Researcher: The target is 8-oxo-dGTP diphosphatase from Actinomycetota: MESVVAGVLLRAGREVLLARRSTTHAGFWEFPGGLVEPNELPEQAIIREFHEEFLVDVRVLRKVDFTYALSIERELHFFLLSAEHDPQVTHHSHDQIAWITEQSILPGDVLPADLAALPVIWQALVDVV

The starting nanobody is: QVQLQESGGGLVQPGGSLRLSCAASGDLSIINLVGWYRQAPGHQRELVAVKTSAGLIYYTESVKGRFTISRDNARKMVYLQMNSLKPEDTAVYYCNAFLVLLEPGDDGFEQYWGQGTQVTVSS

The predicted pose of the binder on its target:
């Protein structure tokens, strides 16, 4: 079973970051992330992914109690994140970002894994802030 | 191939109720998520409700407490019960499904849409 991680970057006012993909599944919005590499912890992976994609150093606040089967061999895990600086779009794998709240209309079509996670993510934010 | 067909739209007065139905047909290996979207003239399509196969449910804030999504797997039906309807609920409502392709490697899914059903809440 391979682990894939996604980061829920939190900002004041219970805002979380979505990013629009410009590569596979181009045009869909997601919580950004990637595969956990060999000899890498999941928390290290999500920190690395946000540094690479958004030039931002994030802190892992906690793991969200939700898992999604991406394939027969891959699971997706979600982590709540914070940062002291705003992310920058590098146009490497994502071409837009949006900050959303539970009350927001979504910025576009969201990938099925991230749609499924939303109710649990919103509940998890109650526990942090 | 999955086909989705909505029904149950119509004209209703403010405060009224409607129940939308979505019949699914075709080759259904697994439906991971089912949902309802709506689109009013001049607006982009917005998510109204989604329900996962595990039973998790999301509603857009403007419909919470008024709308209920449900699913009848035996009949291959998805429903949207709409209560306390308001003029701003006027839109074409679309049934949506994601089928997850459980294969080795990359995340695979197919997305299917119905043709839509008009809901009009008279002002």
């Amino acid at each position: 079973m391979e682990s894939v991680v996604a980061g829920v970057l939190l900002r004041a006012g219970r805002e979380v970051l979505l990013a629009r993909r410009s590569t596979t599944h181009a045009g869909f919005w997601e919580f950004p992330g990637g595969l956990v590499e060999p000899n890498e912890l999941p928390e290290q992976a999500i920190i690395r992914e946000f540094h690479e994609e958004f030039l931002v150093d994030v802190r892992v606040l906690r793991k969200v109690d939700f898992t999604y089967a991406l394939s027969i061999e891959r699971e997706l895990h979600f982590f709540l994140l914070s940062a002291e600086h705003d992310p920058q779009v590098t146009h490497h794998s994502h071409d837009q970002i949006a900050w959303i709240t539970e009350q927001s209309i979504l910025p576009g079509d969201v990938l099925p894994a991230d749609l499924a996670a939303l109710p649990v993510i919103w509940q998890a934010l109650v526990d942090v802030v | 191939q999955v086909q989705l067909q909505e029904s149950g739209g119509g004209l209703v007065q403010p405060g009224g109720s409607l129940r939308l139905s979505c019949a699914a047909s075709g080759d259904l290996s697994i439906i991971n998520l089912v949902g309802w979207y709506r689109q009013a003239p001049g607006h982009q399509r917005e998510l109204v409700a989604v329900k996962t196969s595990a039973g998790l449910i999301y509603y857009t804030e403007s419909v919470k407490g008024r709308f209920t999504i449900s699913r009848d797997n035996a009949r291959k039906m998805v429903y949207l019960q709409m209560n306390s309807l308001k003029p701003e609920d006027t839109a074409v409502y679309y049934c949506n499904a994601f089928l997850v392709l459980l294969e080795p490697g990359d995340d695979g899914f197919e997305q299917y849409w119905g043709q839509g059903t008009q809901v009009t809440v008279s002002s």

Modeller: Every structure and binding outcome here is computed, and none has been measured.

Researcher: Numbering each chain sequentially, what does Y58M in the binder's CDR2 do?

Modeller: Predicted affinity is much lower. The tyrosine rests against the target's helical residues L118, P119 and W122, and with methionine no reliable binding pose emerges. This design may depend on the ring's broad surface.

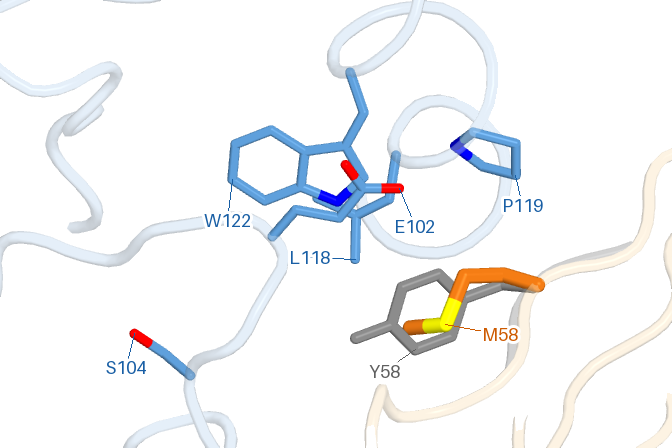
Y58M overlaid on the earlier pose near L118, P119 and W122, with the old side chain gray, the new one orange and target residues blue. In every panel, a dashed line is a polar contact in that particular model; the discussion ignores those that don't recur across predictions.

Researcher: What about L33N, L56F and D107V together?

Modeller: The modelled interface deteriorates sharply, leaving no trustworthy pose. In the baseline, CDR1's L33 touches the target's P112, L115 and A116, CDR2's L56 meets F66, and CDR3's D107 meets L70. Polar asparagine may suit that greasy helix poorly, but the three effects cannot be separated.

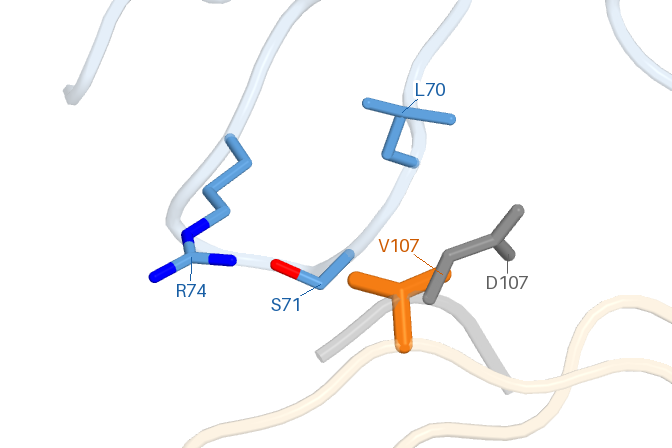
D107V overlaid on the earlier pose, near target L70, S71 and R74.

Researcher: And N32D in CDR1 with Q111R in CDR3?

Modeller: Predicted affinity is higher, and this mutant becomes the baseline. Aspartate keeps the asparagine's packing and hydrogen bond with the target's Y68. Glutamine 111 only grazes the target's F28, whereas arginine forms a salt bridge with its D109. That charge pair is a plausible cause, though neither mutation appears alone.

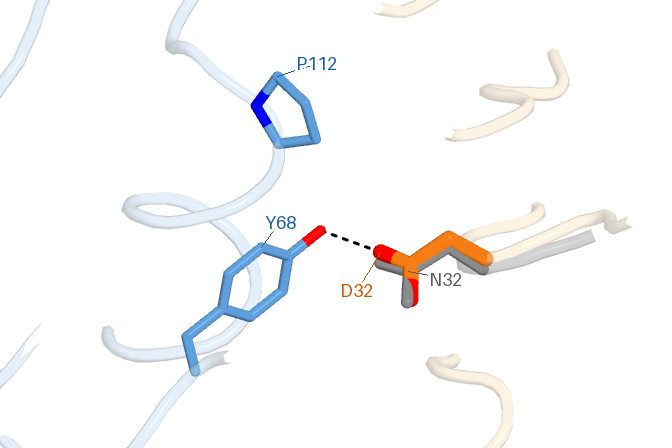
N32D beside target Y68 and P112.

Researcher: How do L56W and CDR3's F98Y fare?

Modeller: The modelled interface deteriorates, so both are dropped. Position 56 trades the target's F66 for V120, while position 98 keeps P112 and exchanges F28 for L115. Both side chains grow and find new partners, which may fit less comfortably.

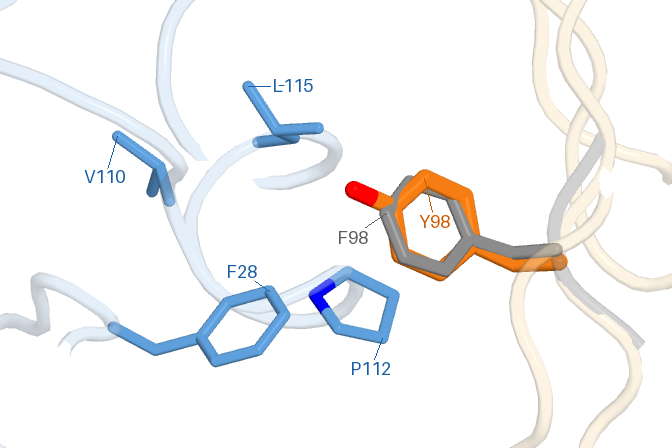
F98Y among target F28, P112 and L115.

Researcher: What does L56P do alone?

Modeller: It lowers predicted affinity. Leucine reaches the target's F66, but proline has no consistent partner. Nearby, the binder's T52 loses A116, its Y58 swaps L118 for L106, its L47 leaves L106, and its I57 gains P119. Proline's constrained backbone may be rearranging CDR2.

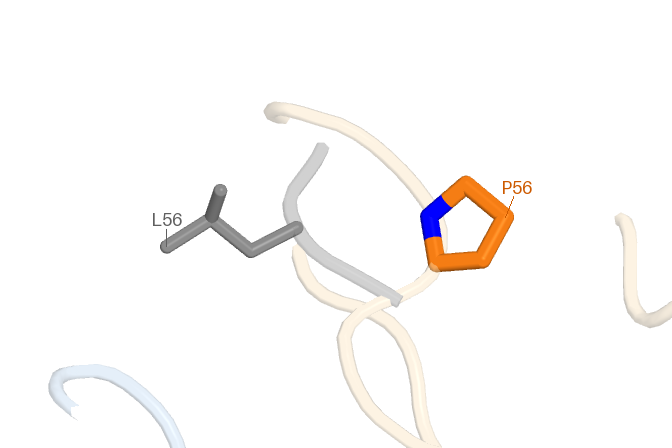
L56P with the old binder overlaid on the new pose and no target residue close enough to draw.

Researcher: Suppose the mutant combines L33I, F98I and D107Y.

Modeller: The modelled interface improves, and all three enter the baseline. Both isoleucines keep the target's P112, although 33 gives up L115 and 98 gives up F28. Tyrosine 107 sacrifices the aspartate's salt bridge to R74 but spans L70, L111 and P112. It hydrogen-bonds to H25 through its own backbone, and also to the backbone of A113.

Elsewhere, the binder's V50 gains L115, its L56 gains V120, and its E103 forms a backbone-to-backbone hydrogen bond with I72, while its D32 leaves Y68. The tyrosine's reach looks useful, but this mutant cannot apportion credit.

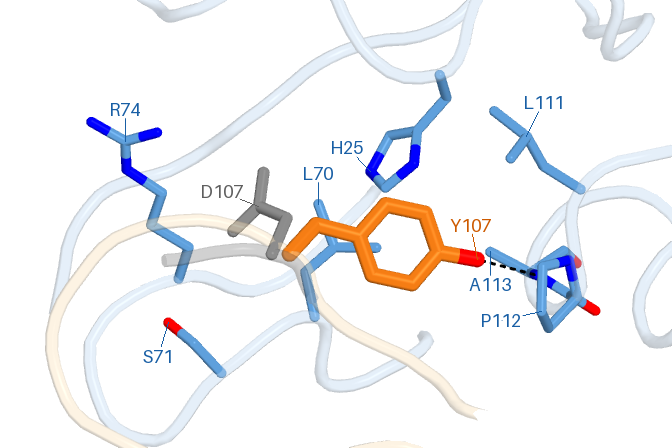
D107Y among target H25, L70, R74, L111, P112 and A113.

Researcher: What follows from I33Y, V50M and D106N?

Modeller: A steep fall in predicted affinity, with no dependable pose. The binder's I33 and V50 sit against the target's P112 and L115, where larger side chains might crowd the helix. Asparagine at CDR3 position 106 also lacks the charge that pairs with the target's R74. Any of these could be responsible.

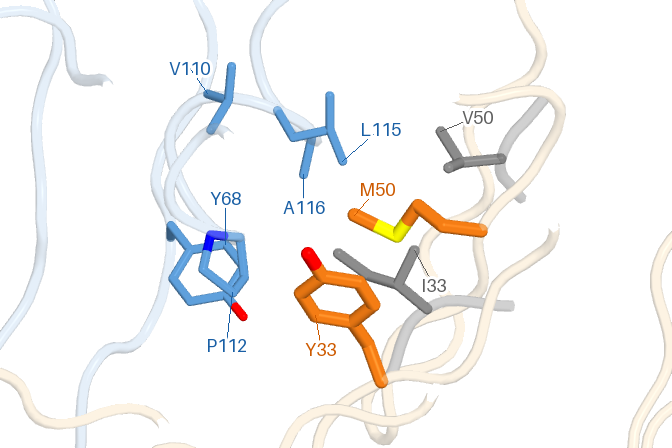
I33Y and V50M near target Y68, P112, L115 and A116.

Researcher: How about R111K?

Modeller: Predicted affinity is lower. Lysine keeps the salt bridge to the target's D109 but loses arginine's contact with F28, and the binder's E103 loses its backbone bond to I72. Charge alone seems insufficient, perhaps because arginine's flat guanidinium group also suits an aromatic neighbour.

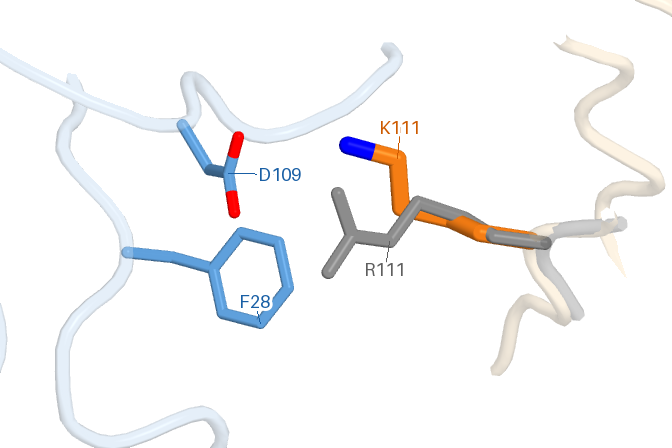
R111K beside target F28 and D109.

Researcher: And Y107D with R111Q?

Modeller: The modelled interface deteriorates greatly. Aspartate 107 regains the salt bridge to the target's R74 and keeps L70, but forfeits the tyrosine's other contacts. Glutamine 111 loses the target's D109 and merely brushes F28. One recovered charge pair apparently cannot cover both losses.

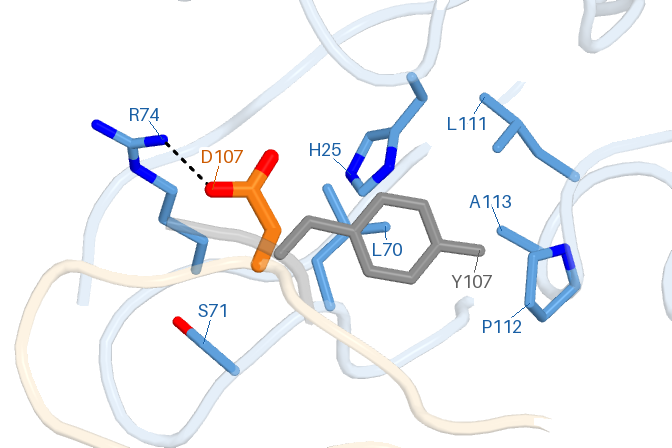
Y107D among target H25, L70, R74, L111, P112 and A113.

Researcher: What happens with L99R in CDR3?

Modeller: Predicted affinity rises, and the baseline takes the arginine. Neither side chain holds a lasting contact with the target. The binder's I33 regains the target's L115, so the effect may be indirect, but the contacts do not really explain it.

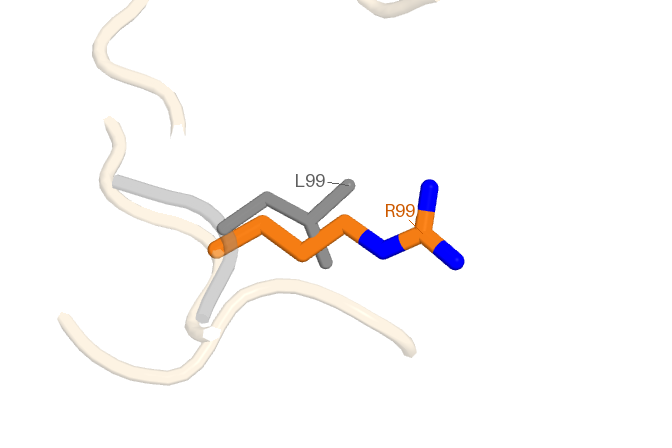
L99R, with no target residue close enough to draw.

Researcher: What does Y58M do on this baseline?

Modeller: The modelled interface improves, so methionine is carried forward. It keeps the target's L118 and P119 and lets go of W122. The same mutation loses the pose in the starting design, so its effect depends on the rest of the binder. Perhaps the altered CDR3 now anchors the complex well enough for a flexible hydrophobic side chain to settle here.

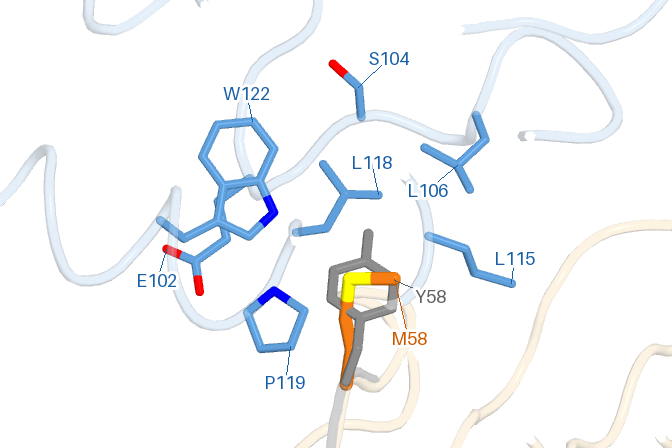
Y58M near target L115, L118, P119 and W122.

Researcher: And Y107S by itself?

Modeller: Predicted affinity drops. Serine touches the target's L70 and S71 and hydrogen-bonds to the L70 backbone, but the links to H25, L111, P112 and A113 disappear. The binder's V100 also loses Y68 and P112, and its E103 loses the bond to I72. This isolates the tyrosine's value and suggests that its ring helps seat the whole loop.

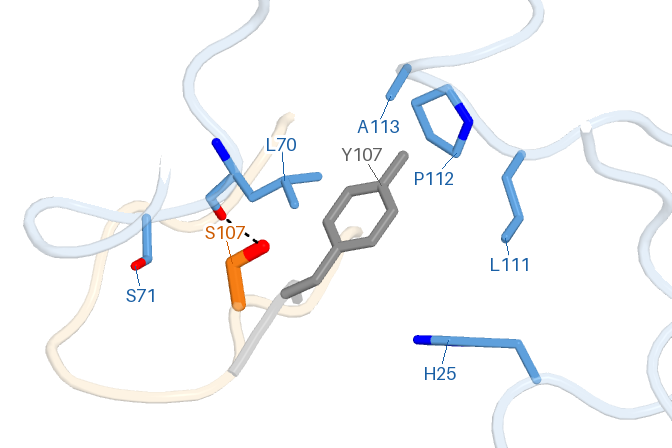
Y107S among target H25, L70, S71, L111, P112 and A113.

Researcher: What if M58R accompanies Y107D?

Modeller: Predicted affinity is far lower, and no credible pose remains. Arginine would bring charge to the target's nonpolar L118 and P119, while aspartate removes the ring that spans L70, L111 and P112. Both are plausible liabilities, in unknown proportion.

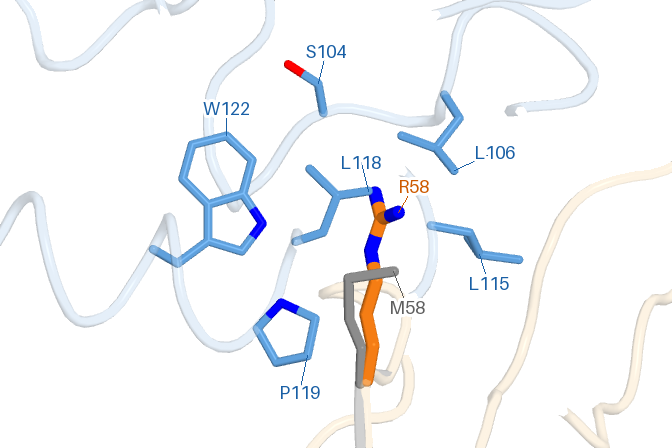
M58R overlaid on the earlier pose, near target L118, P119 and W122.

Researcher: How does M58W with CDR3's E103T turn out?

Modeller: The modelled interface deteriorates markedly. Tryptophan keeps the target's P119 but loses L118, possibly because it is too bulky. Threonine preserves the bond to I72, which uses only backbone atoms. The binder's V100 loses P112 and its G105 loses a hydrogen bond to E73, although its R111 packs closer to D109. Either mutation could be behind the decline.

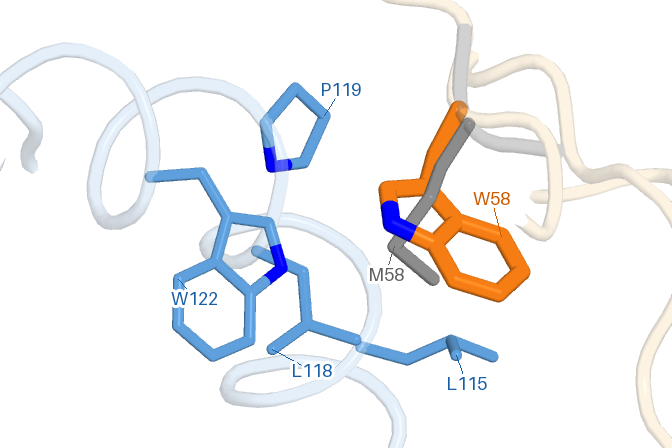
M58W near target L115, L118, P119 and W122.

Researcher: What about F109L in CDR3?

Modeller: This single mutation leaves predicted affinity much lower, without a convincing pose. The phenylalanine nestles among the target's H25, F28, L111 and P112. Leucine is also hydrophobic, so the ring's size and flat shape probably matter.

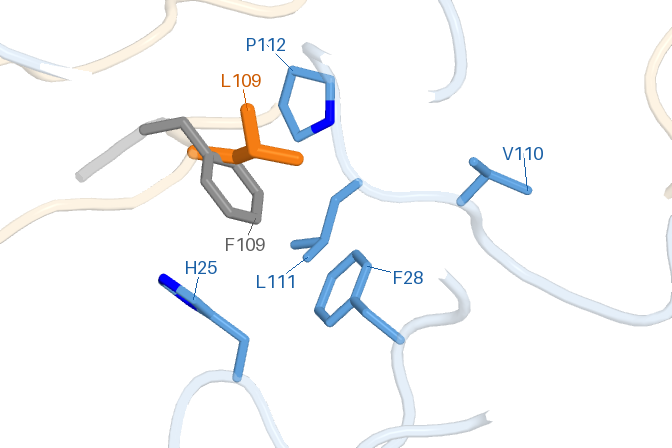
F109L overlaid on the earlier pose, among target H25, F28, L111 and P112.

Researcher: And T52I in CDR2 with L102E in CDR3?

Modeller: The modelled interface deteriorates severely. Isoleucine keeps the threonine's contact with the target's A116. Leucine 102 lies along the strand at A69 and S71, whereas glutamate only skims I72. The binder's R111 gains packing with D109, but its I33 loses L115, its V100 loses P112 and its E103 loses the I72 bond. Charge replacing a packed leucine is the likelier cause, though it is not isolated.

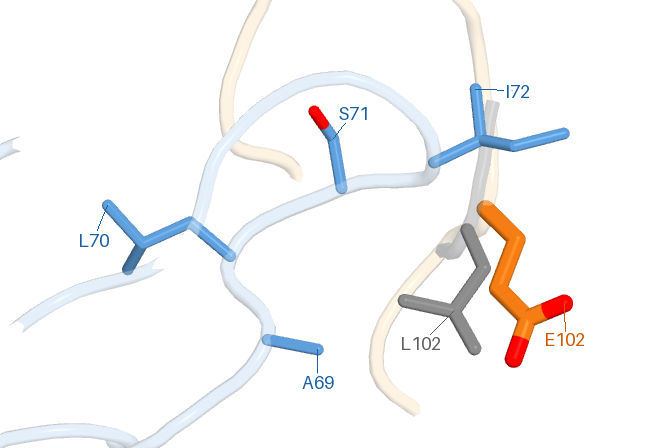
L102E near target A69, L70, S71 and I72.

Researcher: Which design comes out best overall?

Modeller: The one carrying N32D, L33I, Y58M, F98I, L99R, D107Y and Q111R, with a confidently modelled interface and far higher predicted affinity than the start: QVQLQESGGGLVQPGGSLRLSCAASGDLSIIDIVGWYRQAPGHQRELVAVKTSAGLIMYTESVKGRFTISRDNARKMVYLQMNSLKPEDTAVYYCNAIRVLLEPGDYGFERYWGQGTQVTVSS

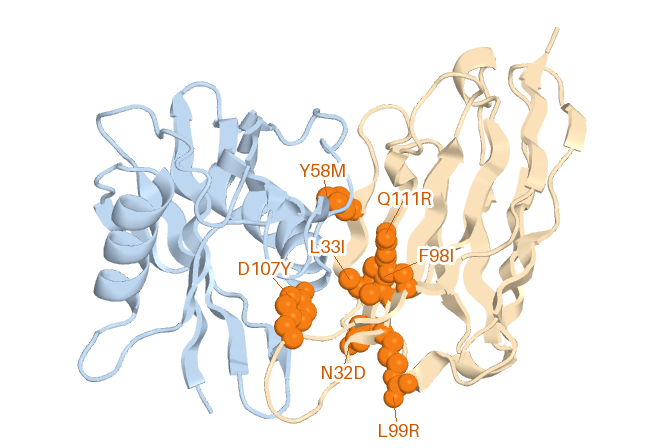
The final complex, with the target pale blue, the binder pale orange and side chains that differ from the start as orange spheres.

Researcher: What does this target want from a binder?

Modeller: The predictions favor two aromatic anchors in CDR3: F109 among the target's H25, F28, L111 and P112, and Y107 reaching from L70 to A113. They favor arginine at binder position 111, combining a salt bridge to the target's D109 with packing on F28. The binder's V100, L102 and P104 cover the target's stretch from Y68 to I72, supported by backbone hydrogen bonds from 103 and 105 and a salt bridge from D106 to R74.

Along the target's helical surface from P112 to V120, the preferred design uses medium-sized hydrophobic side chains at 33, 56, 58 and 98, with methionine at 58 favored only once the other mutations are present. Its framework K64 pairs with the target's E102, and R99 helps for unclear reasons.

The predictions argue against shrinking either aromatic anchor, proline at 56 and lysine at 111. Less certainly, since those mutations come in combinations, they disfavor extra bulk against the helix and charge at 58 or 102.